# Variants of a nanobody against a Roadblock/LAMTOR2 domain protein

The target was a Roadblock/LAMTOR2 domain-containing protein from Nevskiaceae.

Target sequence: MSNPTDHLRQAALQRLLTQLPTLRGAVLARTDGFAVASASQHDFSASRLSAMASSMLALGQATLGELALGDCGSVLVEGRQGKVLLIEVPHPDQPLVLALVGSDDTVTGALLWAARQCVQQLTL

Starting nanobody, numbered sequentially along the chain: EVQLVESGGGLVQPGRSLTLSCAASGFTVSTLSLGWYRQAPGKQRELVAAIIDDLTAYADSVKGRFTISRDNAKNSIYLQMNSLRPEDTALYYCAAVDAFRAKYYWGQGTQVTVSS

Structure prediction before any mutation:
């Protein structure tokens, strides 16, 4: 069943790309890996990222739980050519994940801040 | 403590109107995502209308008939329901989402019954 807010979700992802021009793409996904919305500059596999995002967040949650560091809110994976931020999106009906793919030029602090502002727009 | 209190439900005939109200305390309605959900007997709860950053969204089944609004001075949200139909019969809930704290808040619900 499509969510009445789907067009607002799409618009929020587009604004995120405008705010952070070094982003390659963003996807909003269910924890089962189904992509709900996506936005990208070029060649971007929303379905593949969506499938991996929930697994990586689950491993982050397990890691923090093992160390008694609370619930996992986000996971950052830094590579030599860029970074991926995975962040939980609270939703009353189902948990969602926002995944952002940036370049090595994407400033991590700006990515985190923009992602958290974007999450507030995705919660219904 | 965050509280949401719905009011305005009742029994009405098809084609009539109702206004639901949701008074919020413990937070400012302009700072959170706010919505109205409904759940009919034997069905899953569904989002009917939402306000996110002054933008609104509606389920297709109510578009053009229902209007969500926010009154920041009264710290309240409303659902104006026009041209009511029997399929609108449901328990209507106000919901608020605090994305920063990853928390959801629900009211107790107000019953709307549309019947001849």
């Amino acid at each position: 069943m499509s969510n009445p807010t789907d067009h607002l979700r799409q618009a929020a992802l587009q604004r995120l790309l405008t705010q952070l021009p070094t982003l390659r793409g963003a996807v909003l996904a269910r924890t089962d890996g189904f992509a709900v919305a996506s936005a990208s500059q070029h060649d971007f596999s929303a379905s593949r990222l969506s499938a991996m995002a929930s697994s990586m967040l689950a491993l982050g949650q397990a890691t923090l739980g093992e160390l008694a560091l609370g619930d996992c809110g986000s996971v950052l994976v830094e590579g030599r050519q860029g970074k991926v931020l995975l962040i939980e999106v609270p939703h009353p009906d189902q948990p969602l994940v926002l995944a952002l793919v940036g370049s090595d030029d994407t400033v991590t602090g700006a990515l985190l801040w923009a992602a958290r502002q974007c999450v507030q727009q995705l919660t219904l | 403590e965050v509280q949401l209190v719905e009011s305005g439900g009742g029994l009405v005939q098809p084609g009539r109107s109702l206004t639901l109200s949701c008074a919020a305390s413990g937070f400012t309605v302009s700072t959170l995502s706010l919505g109205w959900y409904r759940q009919a007997p034997g069905k899953q709860r569904e989002l009917v209308a939402a306000i996110i950053d002054d933008l609104t969204a509606y389920a297709d089944s109510v578009k053009g008939r229902f209007t969500i609004s926010r009154d920041n001075a009264k710290n309240s949200i409303y659902l104006q329901m026009n041209s009511l139909r029997p399929e609108d019969t449901a328990l209507y809930y106000c919901a608020a989402v605090d994305a920063f704290r990853a928390k959801y808040y629900w009211g107790q619900g107000t019953q709307v019954t549309v019947s001849s």

All structures and effects described here were computed from predictions of the interface, not measured.

## Round 1: Tyr58Trp

In the Tyr58Trp variant, the predicted interaction with the target was weakened. Tyr58, in the binder's CDR2, had only grazed target Pro4, and with tryptophan the complex could not be modelled with confidence. The larger ring may have been hard to accommodate. The starting design remained the parent.

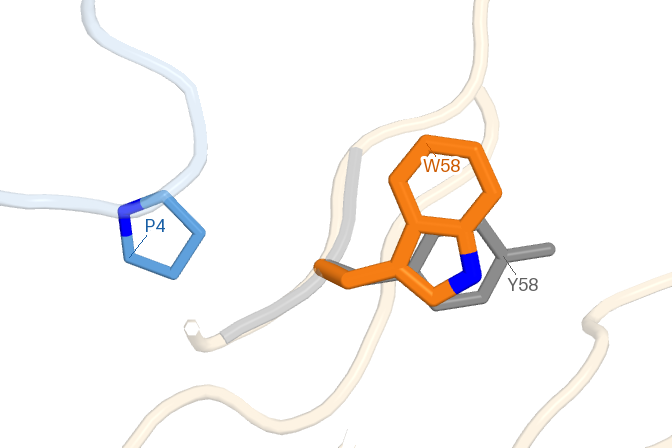
Tyr58Trp laid onto the parent's pose near target Pro4, with the old side chain gray, the new one orange and target residues blue. Only one of the repeated predictions is pictured each time, with dashes for its possible hydrogen bonds; the text counts only contacts that most of the models share.

## Round 2: Ser33Arg

With Ser33Arg, the nanobody ranked below the parent in predicted binding. Ser33, in CDR1, had hydrogen-bonded to the target's Gln120 backbone and Thr123 while resting against its Leu124. The arginine variant had no reliable pose, probably because so long a side chain did not fit where serine sat close against the target.

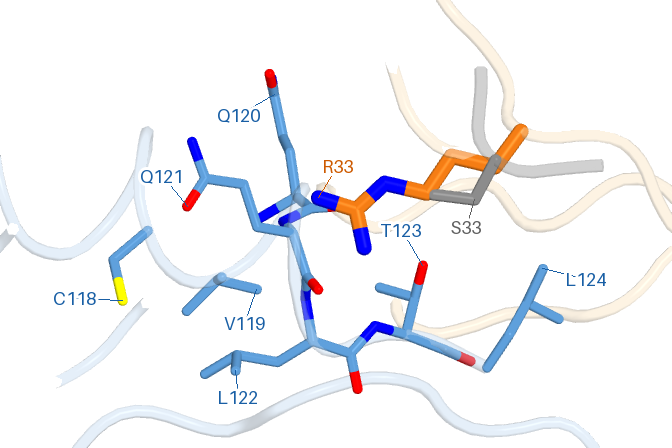
Ser33Arg superposed on the parent's pose, with target residues Cys118 through Leu124.

## Round 3: Thr56Gly

The computed effect of Thr56Gly on binding was unfavorable. Thr56, in CDR2, had made no consistent contact with the target, yet the variant's placement became uncertain. The contacts do not explain this, although glycine may have loosened the backbone between binder Leu55 and Ala57, both of which touched the target.

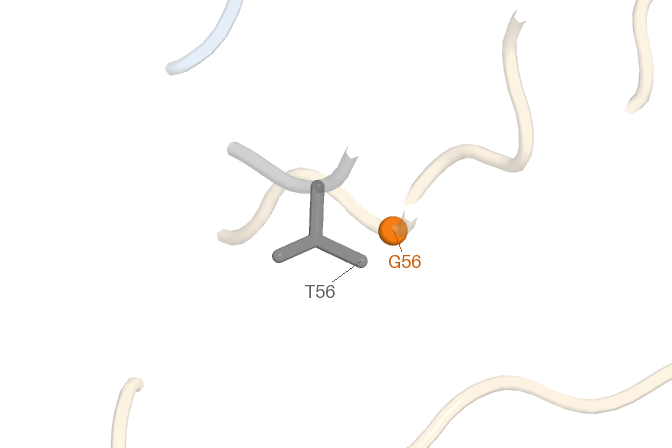
Thr56Gly, with no target residue near enough to be drawn.

## Round 4: Leu55Ile

For Leu55Ile, the predicted binding outlook was negative. Leu55, in CDR2, had lain against Leu8 on a target helix, and its isomer gave no dependable model of the complex. Both side chains are hydrophobic, so shape is the likelier cause: isoleucine branches right beside the backbone, which this position may not tolerate.

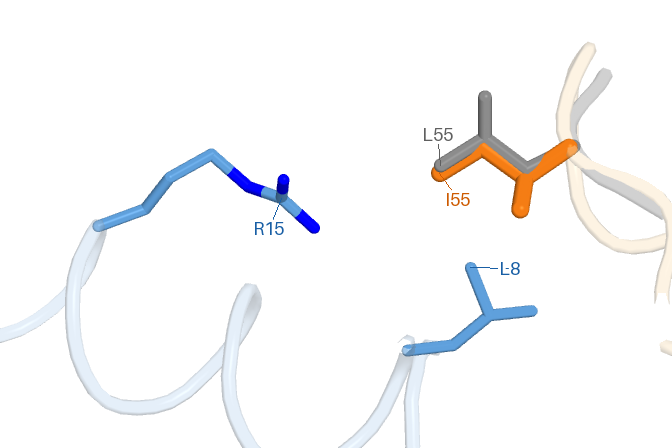
Leu55Ile overlaid on the parent's pose beside target Leu8 and Arg15.

## Round 5: Ala102Gly

The verdict on Ala102Gly was a predicted equivalent binder. Alanine and glycine at this CDR3 position both merely brushed target Pro90, so the methyl group seemed to contribute little. Elsewhere, binder Ser33 gained a hydrogen bond to target Gln120, and binder Tyr37 lost its packing against target Pro92. The parent stayed unchanged.

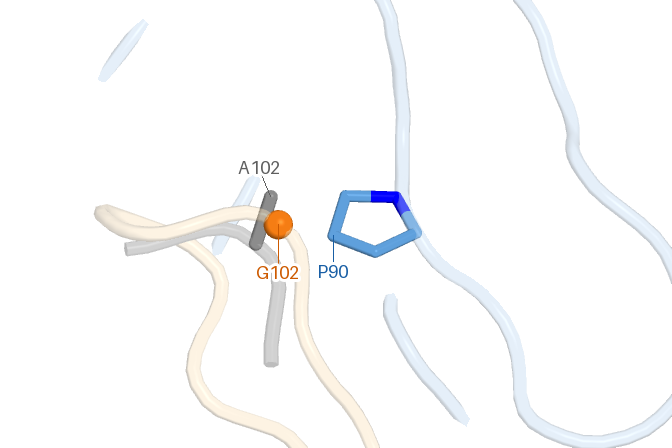
Ala102Gly next to target Pro90.

## Round 6: Leu34Tyr

In the Leu34Tyr variant, the modelled interaction was strengthened. This CDR1 residue made only glancing contact with target Leu124 before and after, so the contacts do not account for the gain. Tyrosine may have acted within the nanobody, perhaps by supporting the neighboring Ser33. This variant became the parent.

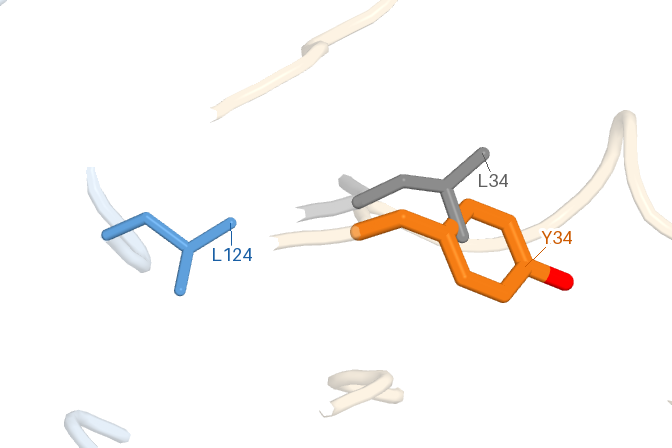
Leu34Tyr with target Leu124.

## Round 7: Tyr104His

With Tyr104His, predicted binding fell far below that of the parent. Tyr104, in CDR3, had lain against His91 and Pro92 in a target loop, and the histidine variant could not be placed reliably. Aromatic rings pair well with proline, and the smaller, more polar imidazole was presumably a poor substitute on this surface.

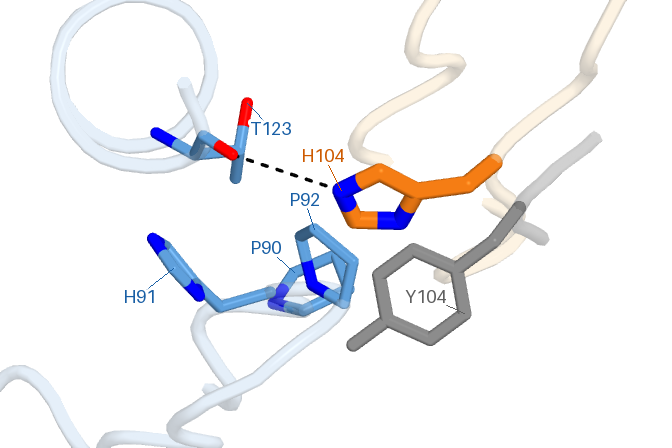
Tyr104His among target Pro90, His91, Pro92 and Thr123.

## Round 8: Ala102Arg

Ala102Arg had essentially no computed effect on binding. Binder Ala102 had skimmed target Glu88 and Pro90, whereas arginine formed a salt bridge with that glutamate. At the rim of an interface, such a pair may only repay the cost of shedding water and ordering a long side chain. The replacement was not kept.

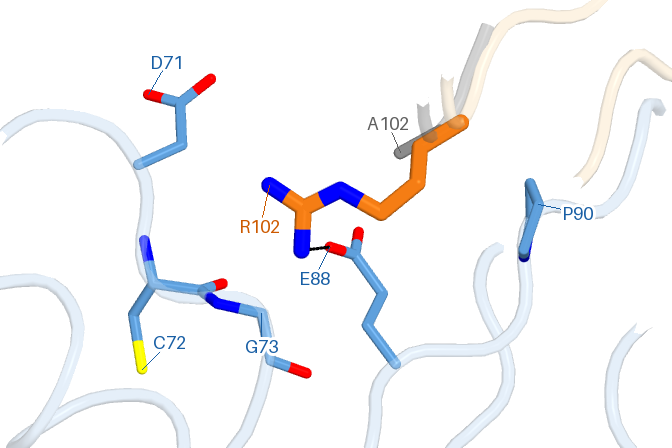
Ala102Arg with target Glu88, Pro90 and the stretch from Asp71 to Gly73.

## Round 9: Asp98Val

The predicted outlook for Asp98Val was strongly negative. Asp98, in CDR3, had scarcely reached target Pro90, yet valine left the complex without a trustworthy pose. So faint a contact cannot explain so large a loss. The aspartate may instead have helped shape CDR3, positioning binder Val97 and Ala99 on either side of it.

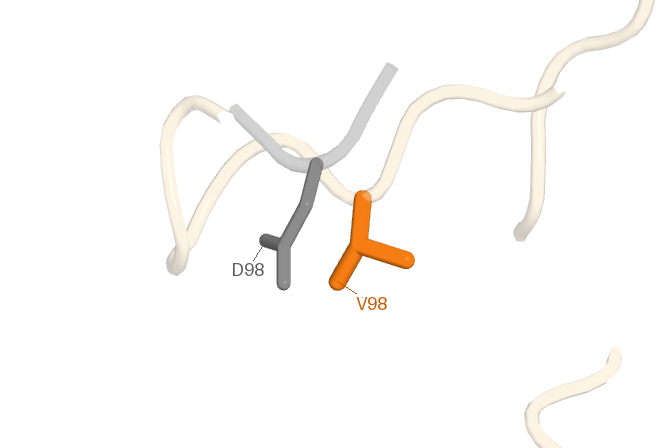
Asp98Val, with no target residue within drawing distance.

## Round 10: Leu55Glu

Leu55Glu was predicted to be an improved binder. Glutamate kept the packing against target Leu8, while binder Tyr104 gained packing against target Leu124 and a hydrogen bond to its backbone. Like leucine and unlike isoleucine, glutamate is unbranched beside the backbone, which may suit this site. Its charge might also complement the nearby target Arg15, although no salt bridge was seen. The replacement joined Leu34Tyr in the parent.

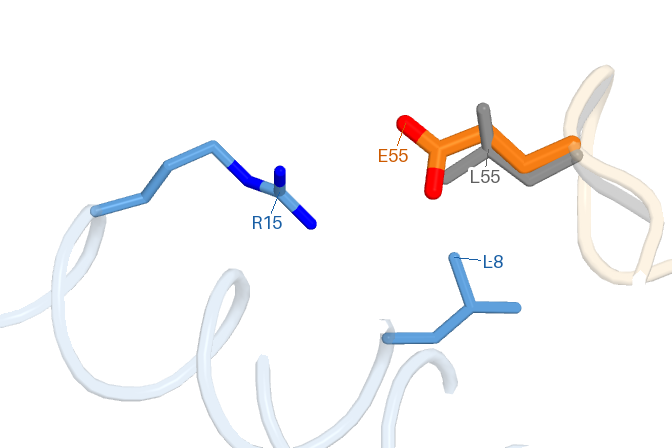
Leu55Glu beside target Leu8 and Arg15.

## Round 11: Ala99Asp

In the Ala99Asp variant, the predicted interaction was greatly weakened. Ala99, in CDR3, had sat against Gln120 on a target helix, and with aspartate no convincing arrangement of the complex emerged. A spot suited to a methyl group probably offered neither the room nor the solvation that a carboxylate needs.

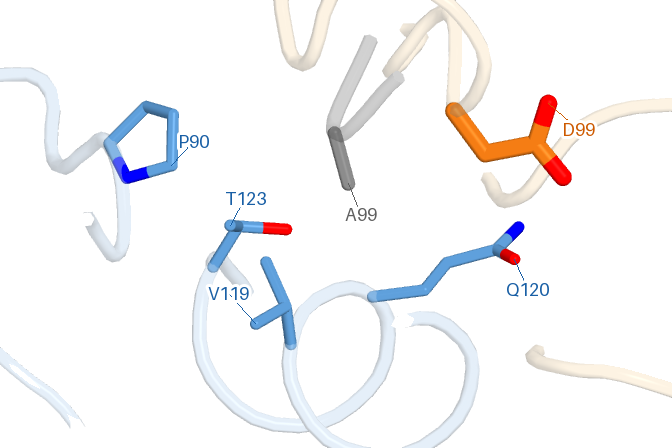
Ala99Asp among target Pro90, Val119, Gln120 and Thr123.

## Round 12: Tyr104Pro

With Tyr104Pro, the nanobody was expected to bind less well than the parent. Binder Tyr104 had packed against target Pro90, His91, Pro92 and Leu124, and hydrogen-bonded to the backbones of Pro90 and Leu124. Proline, which has no hydrogen-bond donor, retained only the packing against His91 and Pro92. Binder Tyr37 also lost contact with target Leu124. New packing of binder Ser33 on target Leu124 and binder Val97 on target Pro92 apparently did not compensate.

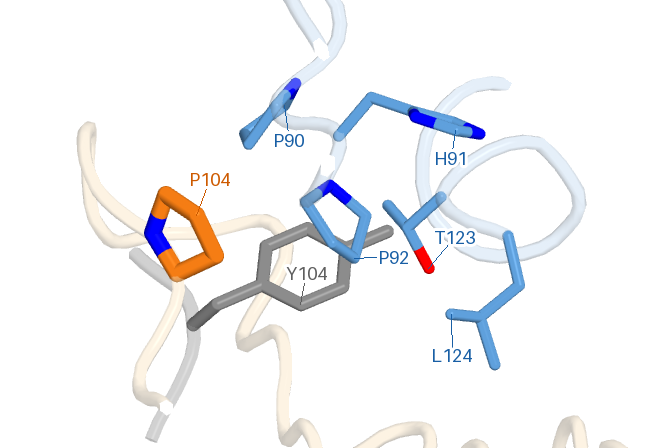
Tyr104Pro with target Pro90, His91, Pro92, Thr123 and Leu124.

## Round 13: Asp53Tyr

The modelled effect of Asp53Tyr on binding was unfavorable. Asp53, in CDR2, had made only marginal contact with target Gln121. Tyrosine packed against target Gln120 and Gln121 and hydrogen-bonded to the former, but binder Tyr104 lost both its packing and its backbone hydrogen bond with target Leu124. The bulky ring may have won local contacts by shifting the nanobody away from more valuable ones.

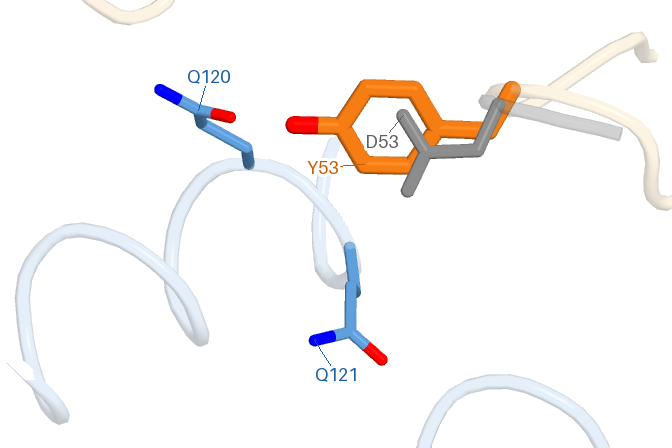
Asp53Tyr beside target Gln120 and Gln121.

## Round 14: Tyr104Trp

For Tyr104Trp, the computed binding outlook was negative. Tryptophan still covered target Pro90, His91 and Pro92, but lost tyrosine's packing against target Leu124 and its hydrogen bonds to the target backbone. Taken with histidine and proline, this suggested that the site rewards tyrosine's particular geometry, a flat ring with a hydroxyl at its tip.

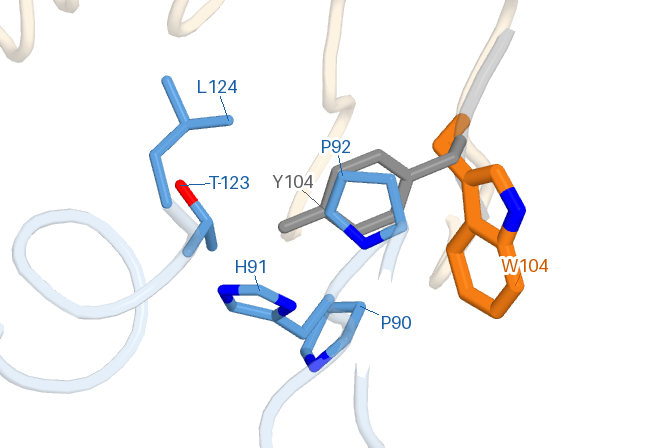
Tyr104Trp with target Pro90 through Pro92, Thr123 and Leu124.

## Round 15: Glu55Gly

The predicted verdict on Glu55Gly was an impaired binder. Glycine hardly reached target Leu8, where glutamate had packed, and binder Tyr104 lost its hydrogen bond and packing with target Leu124. Binder Ile52 picked up contact with target Leu8, and binder Tyr37 gained packing and a hydrogen bond with target Asp93. Even so, position 55 appeared to need a side chain that reached the helix, and glutamate stayed.

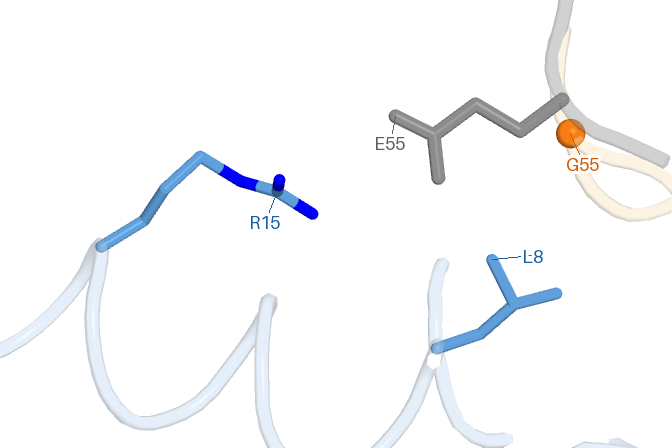
Glu55Gly near target Leu8 and Arg15.

## Round 16: Ser33Asn

In the Ser33Asn variant, the computed interaction was strengthened. In this parent, binder Ser33 had hydrogen-bonded only to target Thr123. Asparagine kept that bond and engaged both the backbone and side chain of target Gln120, while binder Ile52 gained packing against target Thr5 and Leu8. The amide, both donor and acceptor, probably extended serine's reach without arginine's bulk. This variant became the parent.

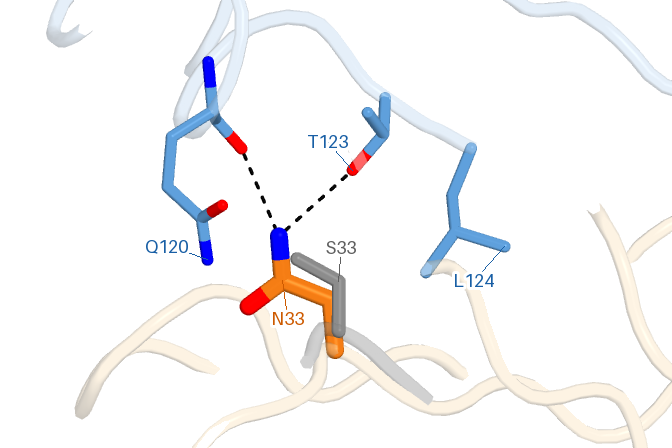
Ser33Asn with target Gln120, Thr123 and Leu124.

## Round 17: Ala59Leu

With Ala59Leu, the nanobody ranked alongside the parent in predicted binding. Ala59, in CDR2, had just grazed target Pro4, and leucine settled against it. The added hydrophobic contact was perhaps too peripheral to matter, and alanine was retained.

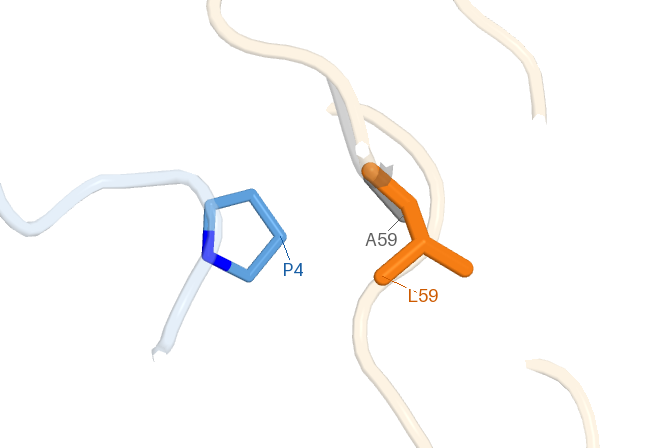
Ala59Leu next to target Pro4.

## The design carrying Ser33Asn, Leu34Tyr and Leu55Glu

The best design of the series combined Ser33Asn, Leu34Tyr and Leu55Glu. It ranked far above the starting nanobody in predicted binding, and its interface was modelled with confidence.

Final sequence: EVQLVESGGGLVQPGRSLTLSCAASGFTVSTLNYGWYRQAPGKQRELVAAIIDDETAYADSVKGRFTISRDNAKNSIYLQMNSLRPEDTALYYCAAVDAFRAKYYWGQGTQVTVSS

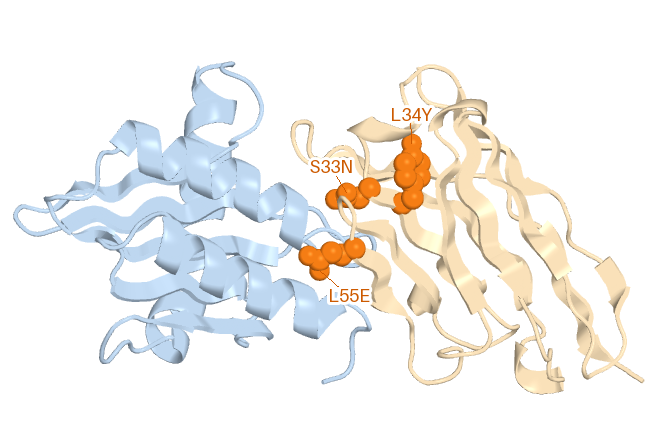
The whole final complex, with the target pale blue, the binder pale orange and the side chains that differ from the start as orange spheres.

## What this target wants from a binder

The predictions favored a binder that gripped the target's C-terminal stretch from Val119 to Leu124, its loop from Pro90 to Asp93, and its N-terminal Pro4, Thr5 and Leu8. Binder Tyr37, Leu47, Ala50, Ile52, Val97 and Tyr104 formed a largely hydrophobic seat for target Leu124. From the framework, Arg45 paired with target Asp93 and Trp106 lay against target Pro92. Of these binder residues only Tyr104 was varied, and tyrosine, bridging the loop and the C-terminus, outranked histidine, proline and tryptophan.

Elsewhere on the binder, the predictions favored a compact hydrogen-bonding side chain at position 33, with asparagine the best tried, and tyrosine over leucine at 34. At 55 they favored a side chain that reached target Leu8 without branching beside the backbone, with glutamate ahead of leucine.

They disfavored greater bulk in the form of arginine at 33, tyrosine at 53 or tryptophan at 58, and strongly disfavored aspartate in place of the small Ala99. Binder Thr56 and especially Asp98 were better kept, despite little or no contact with the target. Positions 59 and 102 tolerated the replacements tried, but neither extra packing nor a salt bridge there improved predicted binding.